User: A glutamate near the start of the target chain shares a helix with two other acidic residues. What does a binder meet there? The target is an ArnR1-like winged helix-turn-helix domain-containing protein from Methanocella, possibly just one domain of it.

Target sequence: MADENVEAMVGYISGNVRRKQIVEALSRGAESIEALGKLTRIPRLSLDKMMEEMAGKNIVKKEKNVYKLTEAGEQATTVLKAMR

Starting nanobody, the first baseline: QVQLQESGGGLVAAGGSLRLSCAASGNIRLILKTGWYRQAPGKERELVASISMDGSTNYADSVKGRFTISRDNAKNTVYLAMASLKPEDTAVYYCAALRVILPSRRPGRYDLENYWGQGTQVTVSS

Backbone model:
């Protein structure tokens, strides 16, 4: 059950190099939209849209202008790292 | 636990073809990689081909262009299509799966476990 959800998140993230870049930046401690933009080099409008989509999928969460991986997002990122 | 069942081995003349199947059952979520290994008498077990969760494949140099690995996710089955078989391909072929184990209370930690089938004999007559 939980593993099935994590597996689905891994599929979603691994299907787009920009999604992988975002989760990698978050796992390294990036928390602001400015830091994410600088590290990923994703244009701001695209980045905003992607962060909203990932929040809706419970991969990331936003609290007071701080972005972090959710517990499930952390597990998905862990699986992605194990894949490499 | 993951159970792997190989099938499709047998005797075949040089130049012939076989298709091996590896059906996975049990706790099959988060299998990172499924692969075929082979072991000839007196030799160490060697990787033949593998397919990763993302669909990428890897082949031993000795089988490139002759063997194709593929996966049917609906059947939880991985296939090895073997063509242009040579006597040197004679071996017991094993299916192996690498699974990620996620501890429920420790985010960011994982273990890896390998699971093996019992093997299927492929014999290529000269």
């Amino acid at each position: 059950m939980a593993d099935e959800n994590v597996e689905a998140m891994v599929g979603y993230i691994s299907g787009n190099v920009r999604r992988k870049q975002i989760v990698e930046a978050l796992s390294r401690g990036a928390e602001s939209i400015e830091a994410l933009g600088k590290l990923t080099r994703i244009p701001r409008l695209s980045l905003d849209k992607m962060m909203e989509e990932m929040a809706g999928k419970n991969i990331v969460k936003k609290e007071k202008n701080v972005y972090k991986l959710t517990e499930a997002g952390e597990q998905a990122t862990t699986v992605l790292k194990a894949m490499r | 636990q993951v159970q792997l069942q190989e099938s499709g081995g047998g005797l075949v003349a040089a130049g012939g073809s076989l298709r091996l199947s590896c059906a996975a059952s049990g706790n099959i979520r988060l299998i990172l990689k499924t692969g075929w290994y082979r072991q000839a008498p007196g030799k160490e077990r060697e990787l033949v081909a593998s397919i990763s969760m993302d669909g990428s494949t890897n082949y031993a140099d000795s089988v490139k262009g002759r063997f194709t690995i593929s996966r049917d996710n609906a059947k939880n089955t991985v296939y090895l299509a073997m063509a242009s078989l040579k006597p040197e391909d004679t071996a017991v072929y094993y299916c192996a799966a690498l699974r990620v184990i996620l501890p429920s209370r420790r985010p960011g930690r994982y273990d890896l476990e390998n699971y093996w089938g019992q093997g299927t004999q492929v014999t290529v007559s000269s």

Expert: That is Glu7, numbering sequentially along each chain rather than by an antibody scheme. With Asp3 and Glu4 it forms an acidic patch beside a largely nonpolar surface of Val6, Val10, Val79, Ala82 and Met83. The nanobody meets this site with all three of its binding loops, CDR1 to CDR3. Every structure and outcome here comes from computation, with no assay behind it.

User: Suppose I introduce valine in place of Arg29, leucine in place of Ile31 and alanine in place of Gly108. What happens to binding?

Expert: Predicted binding decreases sharply, and the model finds no reliable placement. In the baseline, CDR1's Arg29 lies against the target's acidic patch and forms a salt bridge with Glu7, which valine cannot do. Ile31 and Gly108 only graze the target, so the lost charge is a plausible cause, though not isolated.

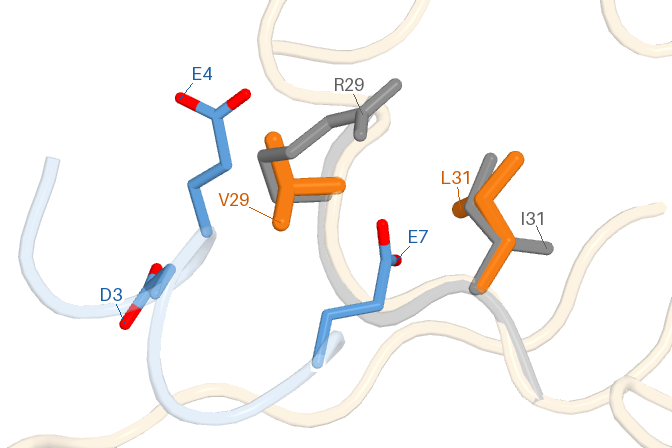
Valine at 29 and leucine at 31, overlaid on the baseline pose by target Asp3, Glu4 and Glu7, with old side chains gray, new ones orange and the target blue. The close-ups each come from a single predicted structure, whose polar contacts are dashed; a bond that most other predictions lack is treated as absent in the text.

User: If I put glutamine in place of Thr34, would binding suffer?

Expert: No, it is predicted to hold steady. Neither side chain at this CDR1 position keeps contact with the target. The baseline stays.

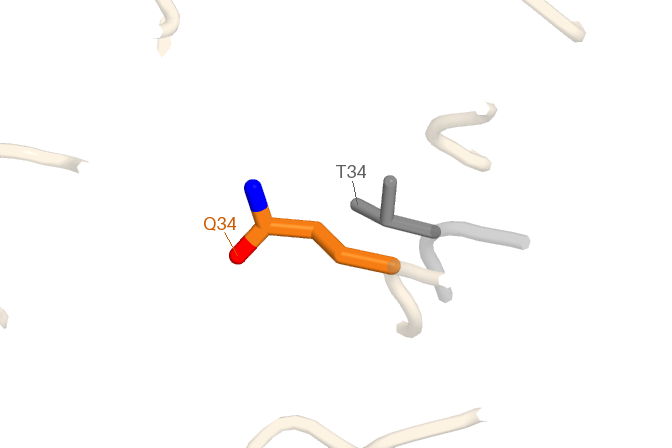
Glutamine in place of Thr34, with no target residue close enough to draw.

User: Tell me plainly whether tryptophan in place of Leu102 helps or harms.

Expert: It harms predicted binding greatly, leaving no dependable pose. Leu102, in CDR3, nestles against the target's Val6, Gln75 and Val79. Tryptophan's double ring is probably too bulky for that spot between helices.

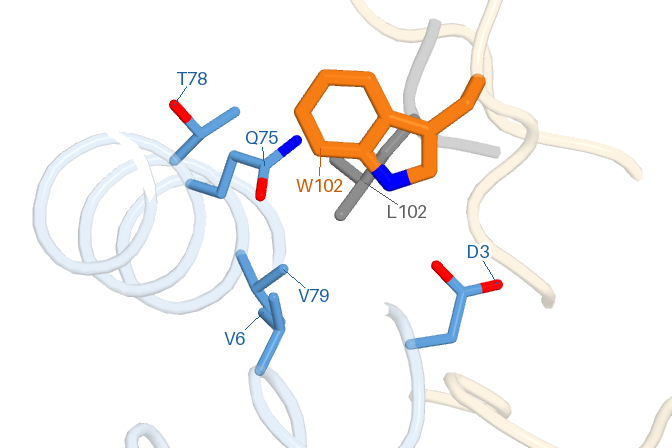
Tryptophan in place of Leu102, overlaid on the baseline pose near target Val6, Gln75 and Val79.

User: What happens with phenylalanine in place of Leu30, serine in place of Arg99 and arginine in place of Gly108?

Expert: Predicted binding falls steeply, and the pose becomes uncertain. CDR1's Leu30 rests against the target's Asp3 and Glu7, its backbone hydrogen-bonding to Glu7, while CDR3's Arg99 pairs with Asp3. A ring might crowd the first contact and serine removes the second's charge, but the three edits cannot be separated.

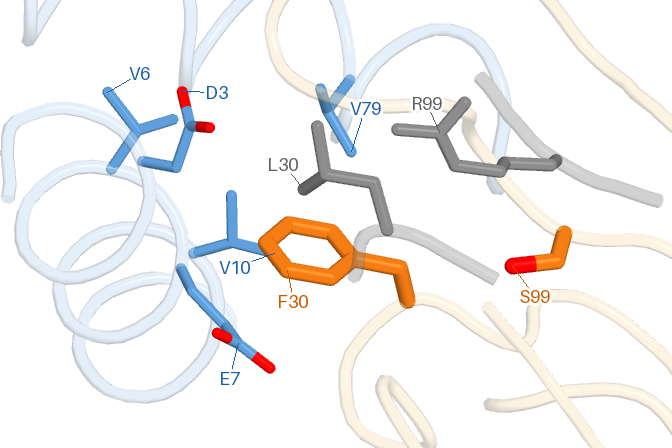
Phenylalanine at 30 and serine at 99, near target Asp3, Val6 and Glu7.

User: Would binding suffer with glutamine in place of Asn114?

Expert: No, the prediction is about level. This CDR3 amide has no lasting target contact at either length, and the edit is not kept.

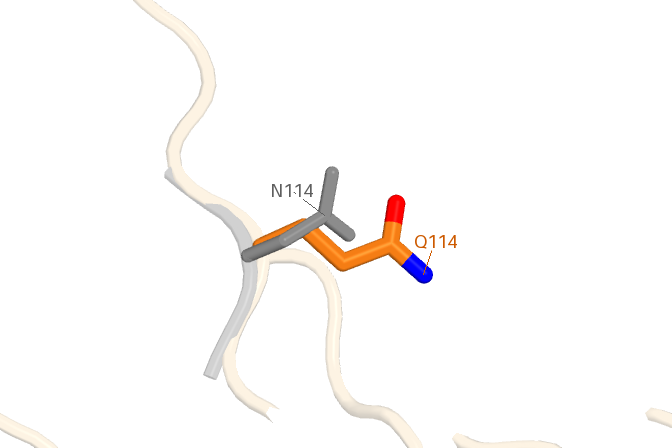
Glutamine in place of Asn114, with no target residue in range.

User: Does it help or harm to put lysine in place of Gly108, lysine in place of Arg109 and glutamine in place of Tyr110?

Expert: It harms, in the prediction. The baseline's Tyr110 covers the target's Thr78 and Ala82, whereas glutamine reaches only Thr78. Positions 108 and 109 also lose their faint touch on Thr78. Thinner coverage of this helix by CDR3 may explain the decline.

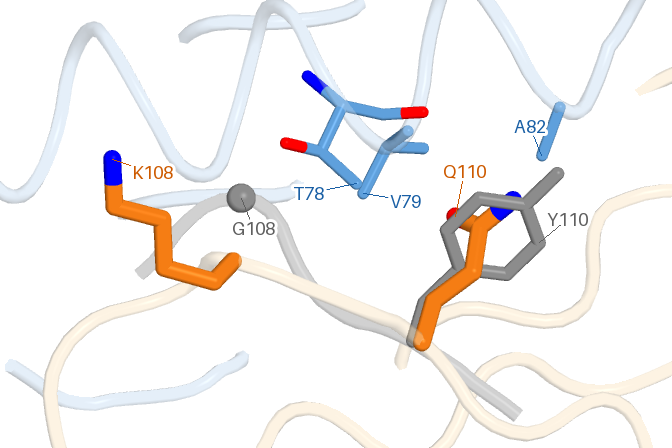
Glutamine at 110 and lysine at 108, near target Thr78, Val79 and Ala82.

User: Suppose I introduce tyrosine in place of Ile28 and asparagine in place of Asp54. What follows?

Expert: Modelled binding decreases greatly, with no trustworthy pose. Ile28 in CDR1 only brushes the target's Glu7, and Asp54 in CDR2 leans on its Met83. One edit adds bulk and the other removes a charge, but these contacts do not explain so large a fall.

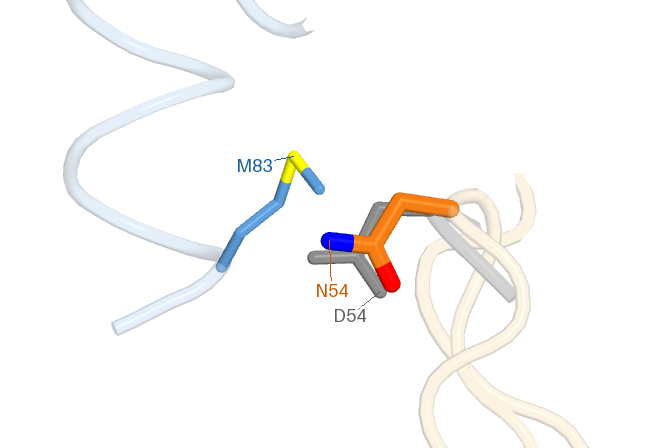
Asparagine in place of Asp54, overlaid on the baseline pose beside target Met83.

User: With phenylalanine in place of Leu30 and glycine in place of Ser104, would binding suffer?

Expert: Yes, badly, the model predicts, and the placement is again unreliable. Ser104 has no steady target contact, so suspicion falls on the ring at 30, beside the target's Asp3 and Glu7. Glycine could also loosen CDR3, however.

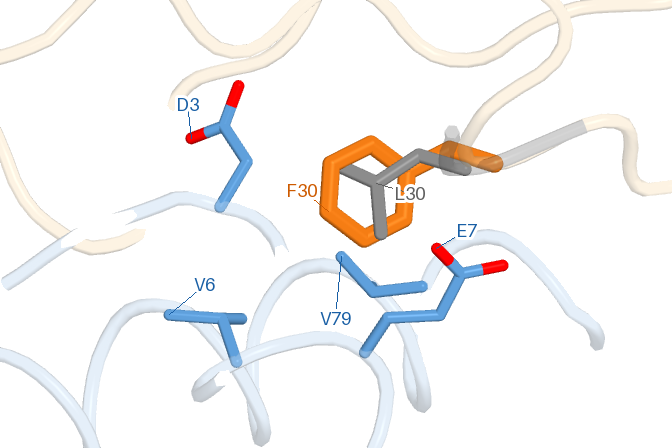
Phenylalanine in place of Leu30, near target Asp3, Val6, Glu7 and Val79.

User: Plainly, do isoleucine in place of Leu32, leucine in place of Val100 and serine in place of Arg109 help or harm?

Expert: Neither, really, by the prediction. Isoleucine keeps CDR1's contact with the target's Ala82 and Met83, and serine still grazes Thr78. Leu100 settles more firmly against the target's Val79, while the binder's Leu102 leaves it and Arg99 loses its salt bridge to Asp3. Gains and losses may cancel, and the baseline stands.

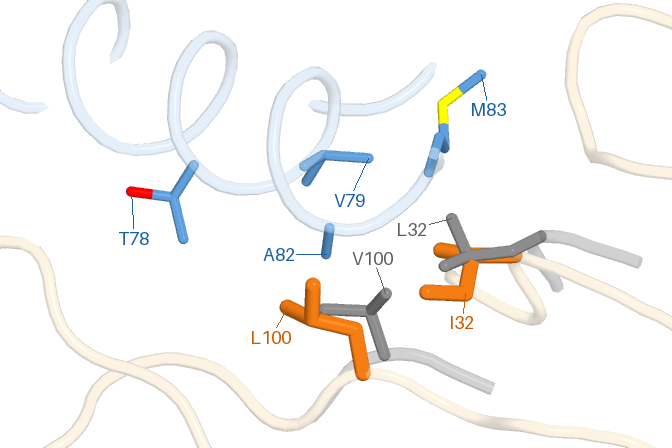
Isoleucine at 32 and leucine at 100, near target Val79, Ala82 and Met83.

User: What happens with histidine in place of Arg29, histidine in place of Leu30 and tryptophan in place of Asp54?

Expert: Predicted binding drops sharply, and no clear pose emerges. Mostly uncharged histidine is a poor substitute for arginine against the target's Glu7, and rings now replace both the leucine beside it and the small aspartate by Met83. Any of these could be responsible.

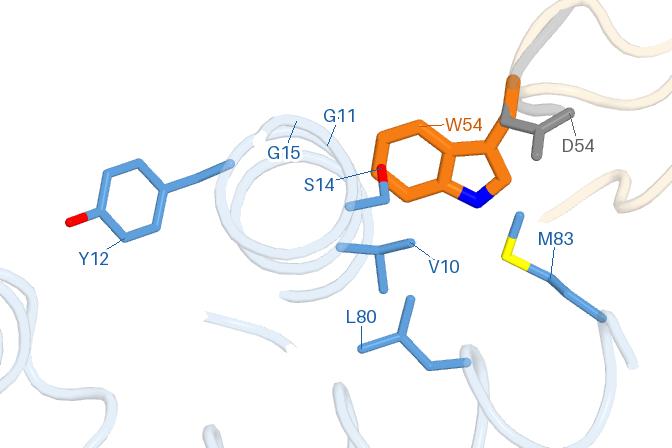
Tryptophan in place of Asp54, overlaid on the baseline pose near target Val10, Ser14 and Met83.

User: Would binding suffer with asparagine in place of Asp54, alanine in place of Gly108 and asparagine in place of Tyr110?

Expert: Yes, it is predicted to, and the pose is doubtful. Asparagine lacks the broad ring that Tyr110 lays over the target's Thr78 and Ala82. That may matter, although the edit beside the target's Met83 also appears in an earlier decline.

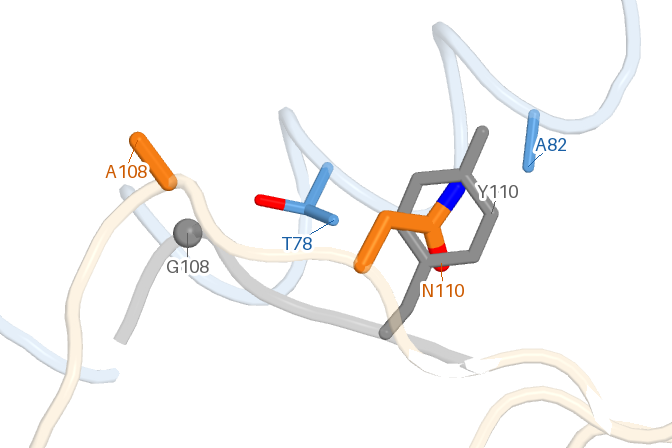
Asparagine at 110 and alanine at 108, near target Thr78 and Ala82.

User: Do valine in place of Arg29, arginine in place of Leu30 and threonine in place of Arg109 help or harm?

Expert: They harm predicted binding severely, with no credible pose. Valine gives up the salt bridge to the target's Glu7, and arginine replaces a compact nonpolar contact. Moving the positive charge along by one residue does not appear to preserve the fit.

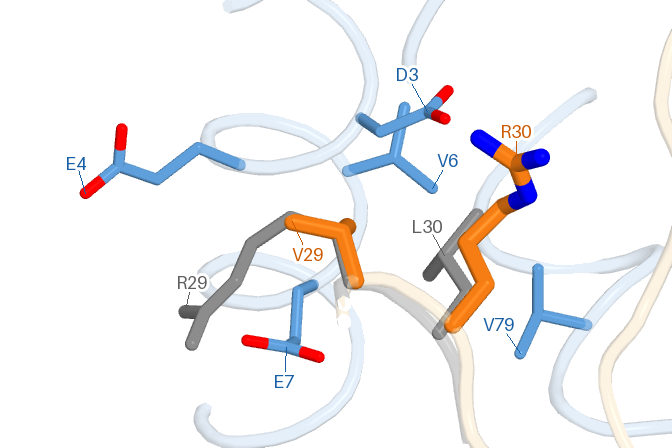
Arginine at 30 and valine at 29, overlaid on the baseline pose near target Asp3, Glu4 and Glu7.

User: Suppose I introduce alanine in place of Leu32 and aspartate in place of Arg109. What happens?

Expert: Predicted binding increases greatly, and this becomes the baseline. Alanine still touches the target's Ala82 and Met83, while Asp109 has no steady contact. The binder's Lys33 and Ser52 gain hydrogen bonds to the backbone of target Arg84 and Met83 respectively, and its Leu30 reaches Val6. Three binder contacts go: Arg99 with Asp3, Leu102 with Val79 and Tyr110 with Ala82. The smaller residue may let the loops sit closer to the helix end, but the charge reversal could contribute too.

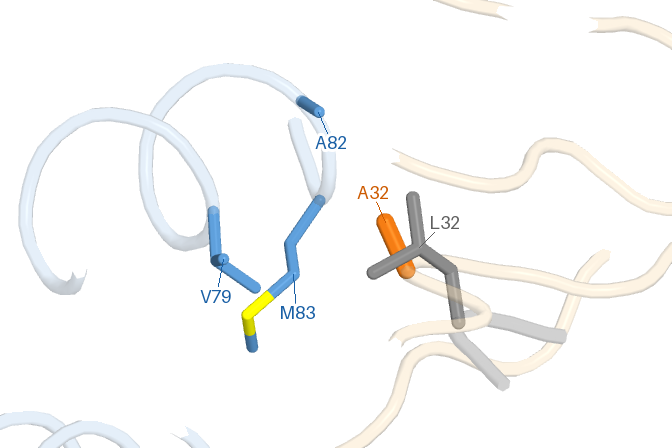
Alanine in place of Leu32, near target Val79, Ala82 and Met83.

User: If I put tyrosine in place of Pro103, would binding suffer?

Expert: No, it is predicted to improve, and the edit joins the baseline. Proline has no steady contact, and tyrosine only skims the target's Gln75. That explains little, though removing proline's backbone constraint might help CDR3 settle.

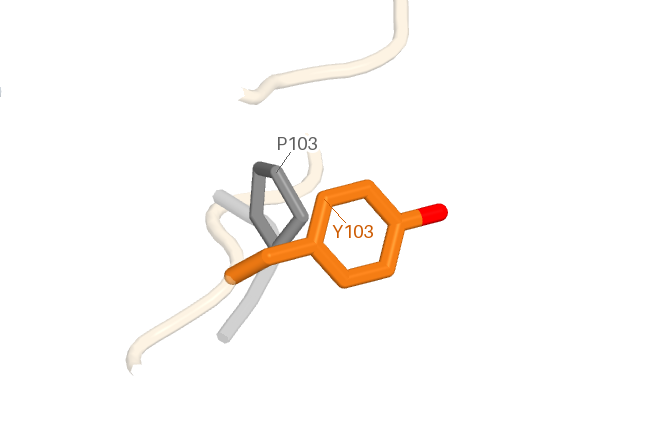
Tyrosine in place of Pro103, with no target residue near enough to draw.

User: Tell me whether phenylalanine in place of Leu30 and lysine in place of Ser52 help or harm.

Expert: They do heavy harm to predicted binding. Phe30 retains leucine's contacts and adds the target's Val79, but neighboring Arg29 trades its salt bridges with Glu4 and Glu7 for one with Asp3. Lys52 loses serine's hydrogen bond to the target's Met83 backbone. New nonpolar contacts, some from CDR3, apparently cannot make up for the disturbed polar ones.

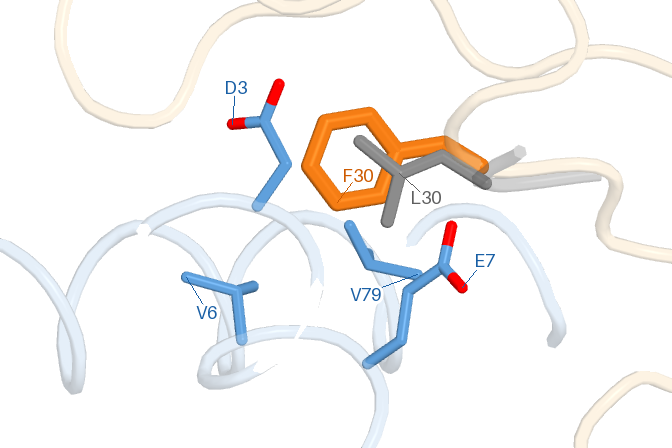
Phenylalanine in place of Leu30, beside target Asp3, Val6, Glu7 and Val79.

User: What happens with leucine in place of Ile28, proline in place of Arg105 and glutamine in place of Asn114?

Expert: Predicted binding increases, and all three enter the baseline. Pro105 meets the target's Glu71, which the arginine did not hold and the binder's Pro107 now leaves. The backbone of the binder's Ser104 gains a hydrogen bond to Gln75. Leu28 still just brushes the target's Glu7 and Gln114 stays clear, so proline shaping CDR3 is a likely, unproven explanation.

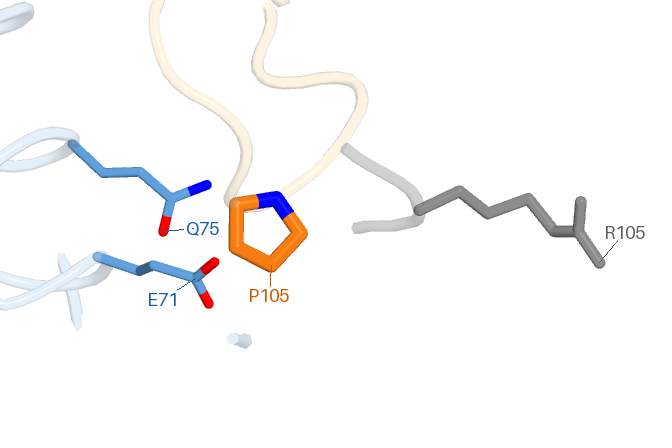
Proline in place of Arg105 near target Glu71 and Gln75, with the old binder overlaid on the new pose.

User: Would binding suffer with phenylalanine in place of Leu102 and tryptophan in place of Tyr110?

Expert: No, it is expected to hold steady, so the baseline remains. Phe102 keeps the target's Gln75 and exchanges Val6 for Thr78 and Val79, while Trp110 rests on Thr78 as tyrosine does. A single ring seems to fit at 102 here, whereas tryptophan fares poorly there in the starting design.

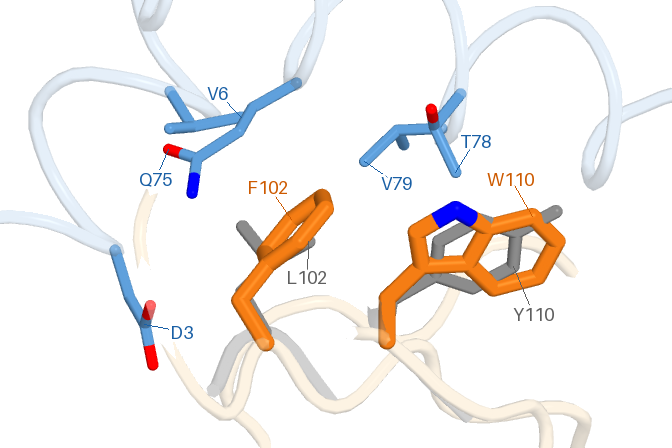
Phenylalanine at 102 and tryptophan at 110, near target Gln75, Thr78 and Val79.

User: Do glutamate in place of Asp54, isoleucine in place of Leu98 and tyrosine in place of Pro105 help or harm?

Expert: They harm predicted binding greatly. Glu54 keeps the target's Ser14 and Met83, but in CDR3 Ile98 loses Ala82 and Tyr105 loses Glu71, which Pro107 takes back. The hydrogen bonds from binder Ser52 to Met83 and Ser104 to Gln75 also vanish. Both loops seem unsettled, with no single edit clearly to blame.

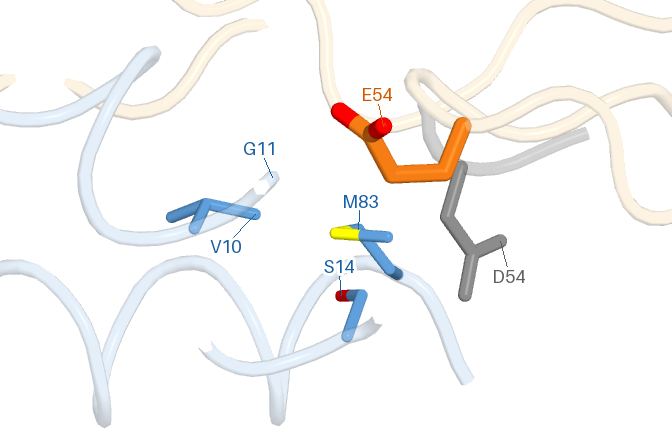
Glutamate in place of Asp54, near target Val10, Ser14 and Met83.

User: Which design comes out best, and what does this target want?

Expert: The best carries Leu28, Ala32, Tyr103, Pro105, Asp109 and Gln114. It has a confidently modelled interface and is predicted to bind far better than the start.

Final sequence: QVQLQESGGGLVAAGGSLRLSCAASGNLRLIAKTGWYRQAPGKERELVASISMDGSTNYADSVKGRFTISRDNAKNTVYLAMASLKPEDTAVYYCAALRVILYSPRPGDYDLEQYWGQGTQVTVSS

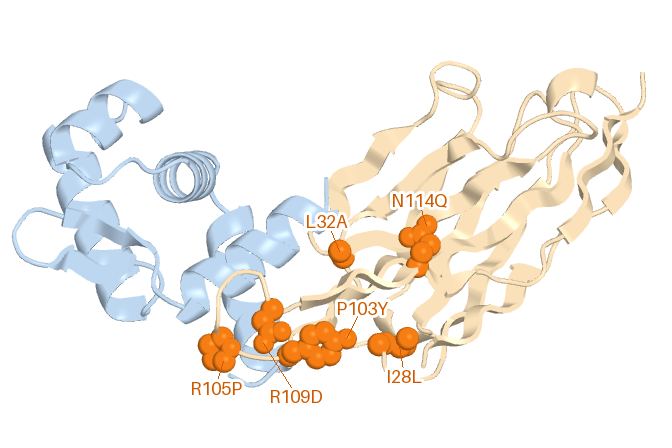
The final complex, with the target pale blue, the binder pale orange and side chains that differ from the start as orange spheres.

At the target's acidic patch, the predictions favor arginine at binder position 29, bridging Glu4 and Glu7, and leucine at 30. Around the target's Met83 they favor small residues, Ala32, Ser52 and Asp54, with Lys33 and Ser52 bonding to the target backbone. The binder's Met53, never varied, covers the target's Val10, Val79 and Met83.

In CDR3 they favor nonpolar Leu98 and Val100 against the target's Ala82 and Val79, leucine or phenylalanine at 102, and an aromatic ring at 110 over Thr78. Tyr103 and Pro105 suit the stretch facing the target's Gln75 and Glu71.

The predictions disfavor tryptophan at 102, polar amides at 110, and replacing Arg29, Leu30, Ser52 or Asp54. Only the first of these warnings comes from a lone edit, so the others are less certain.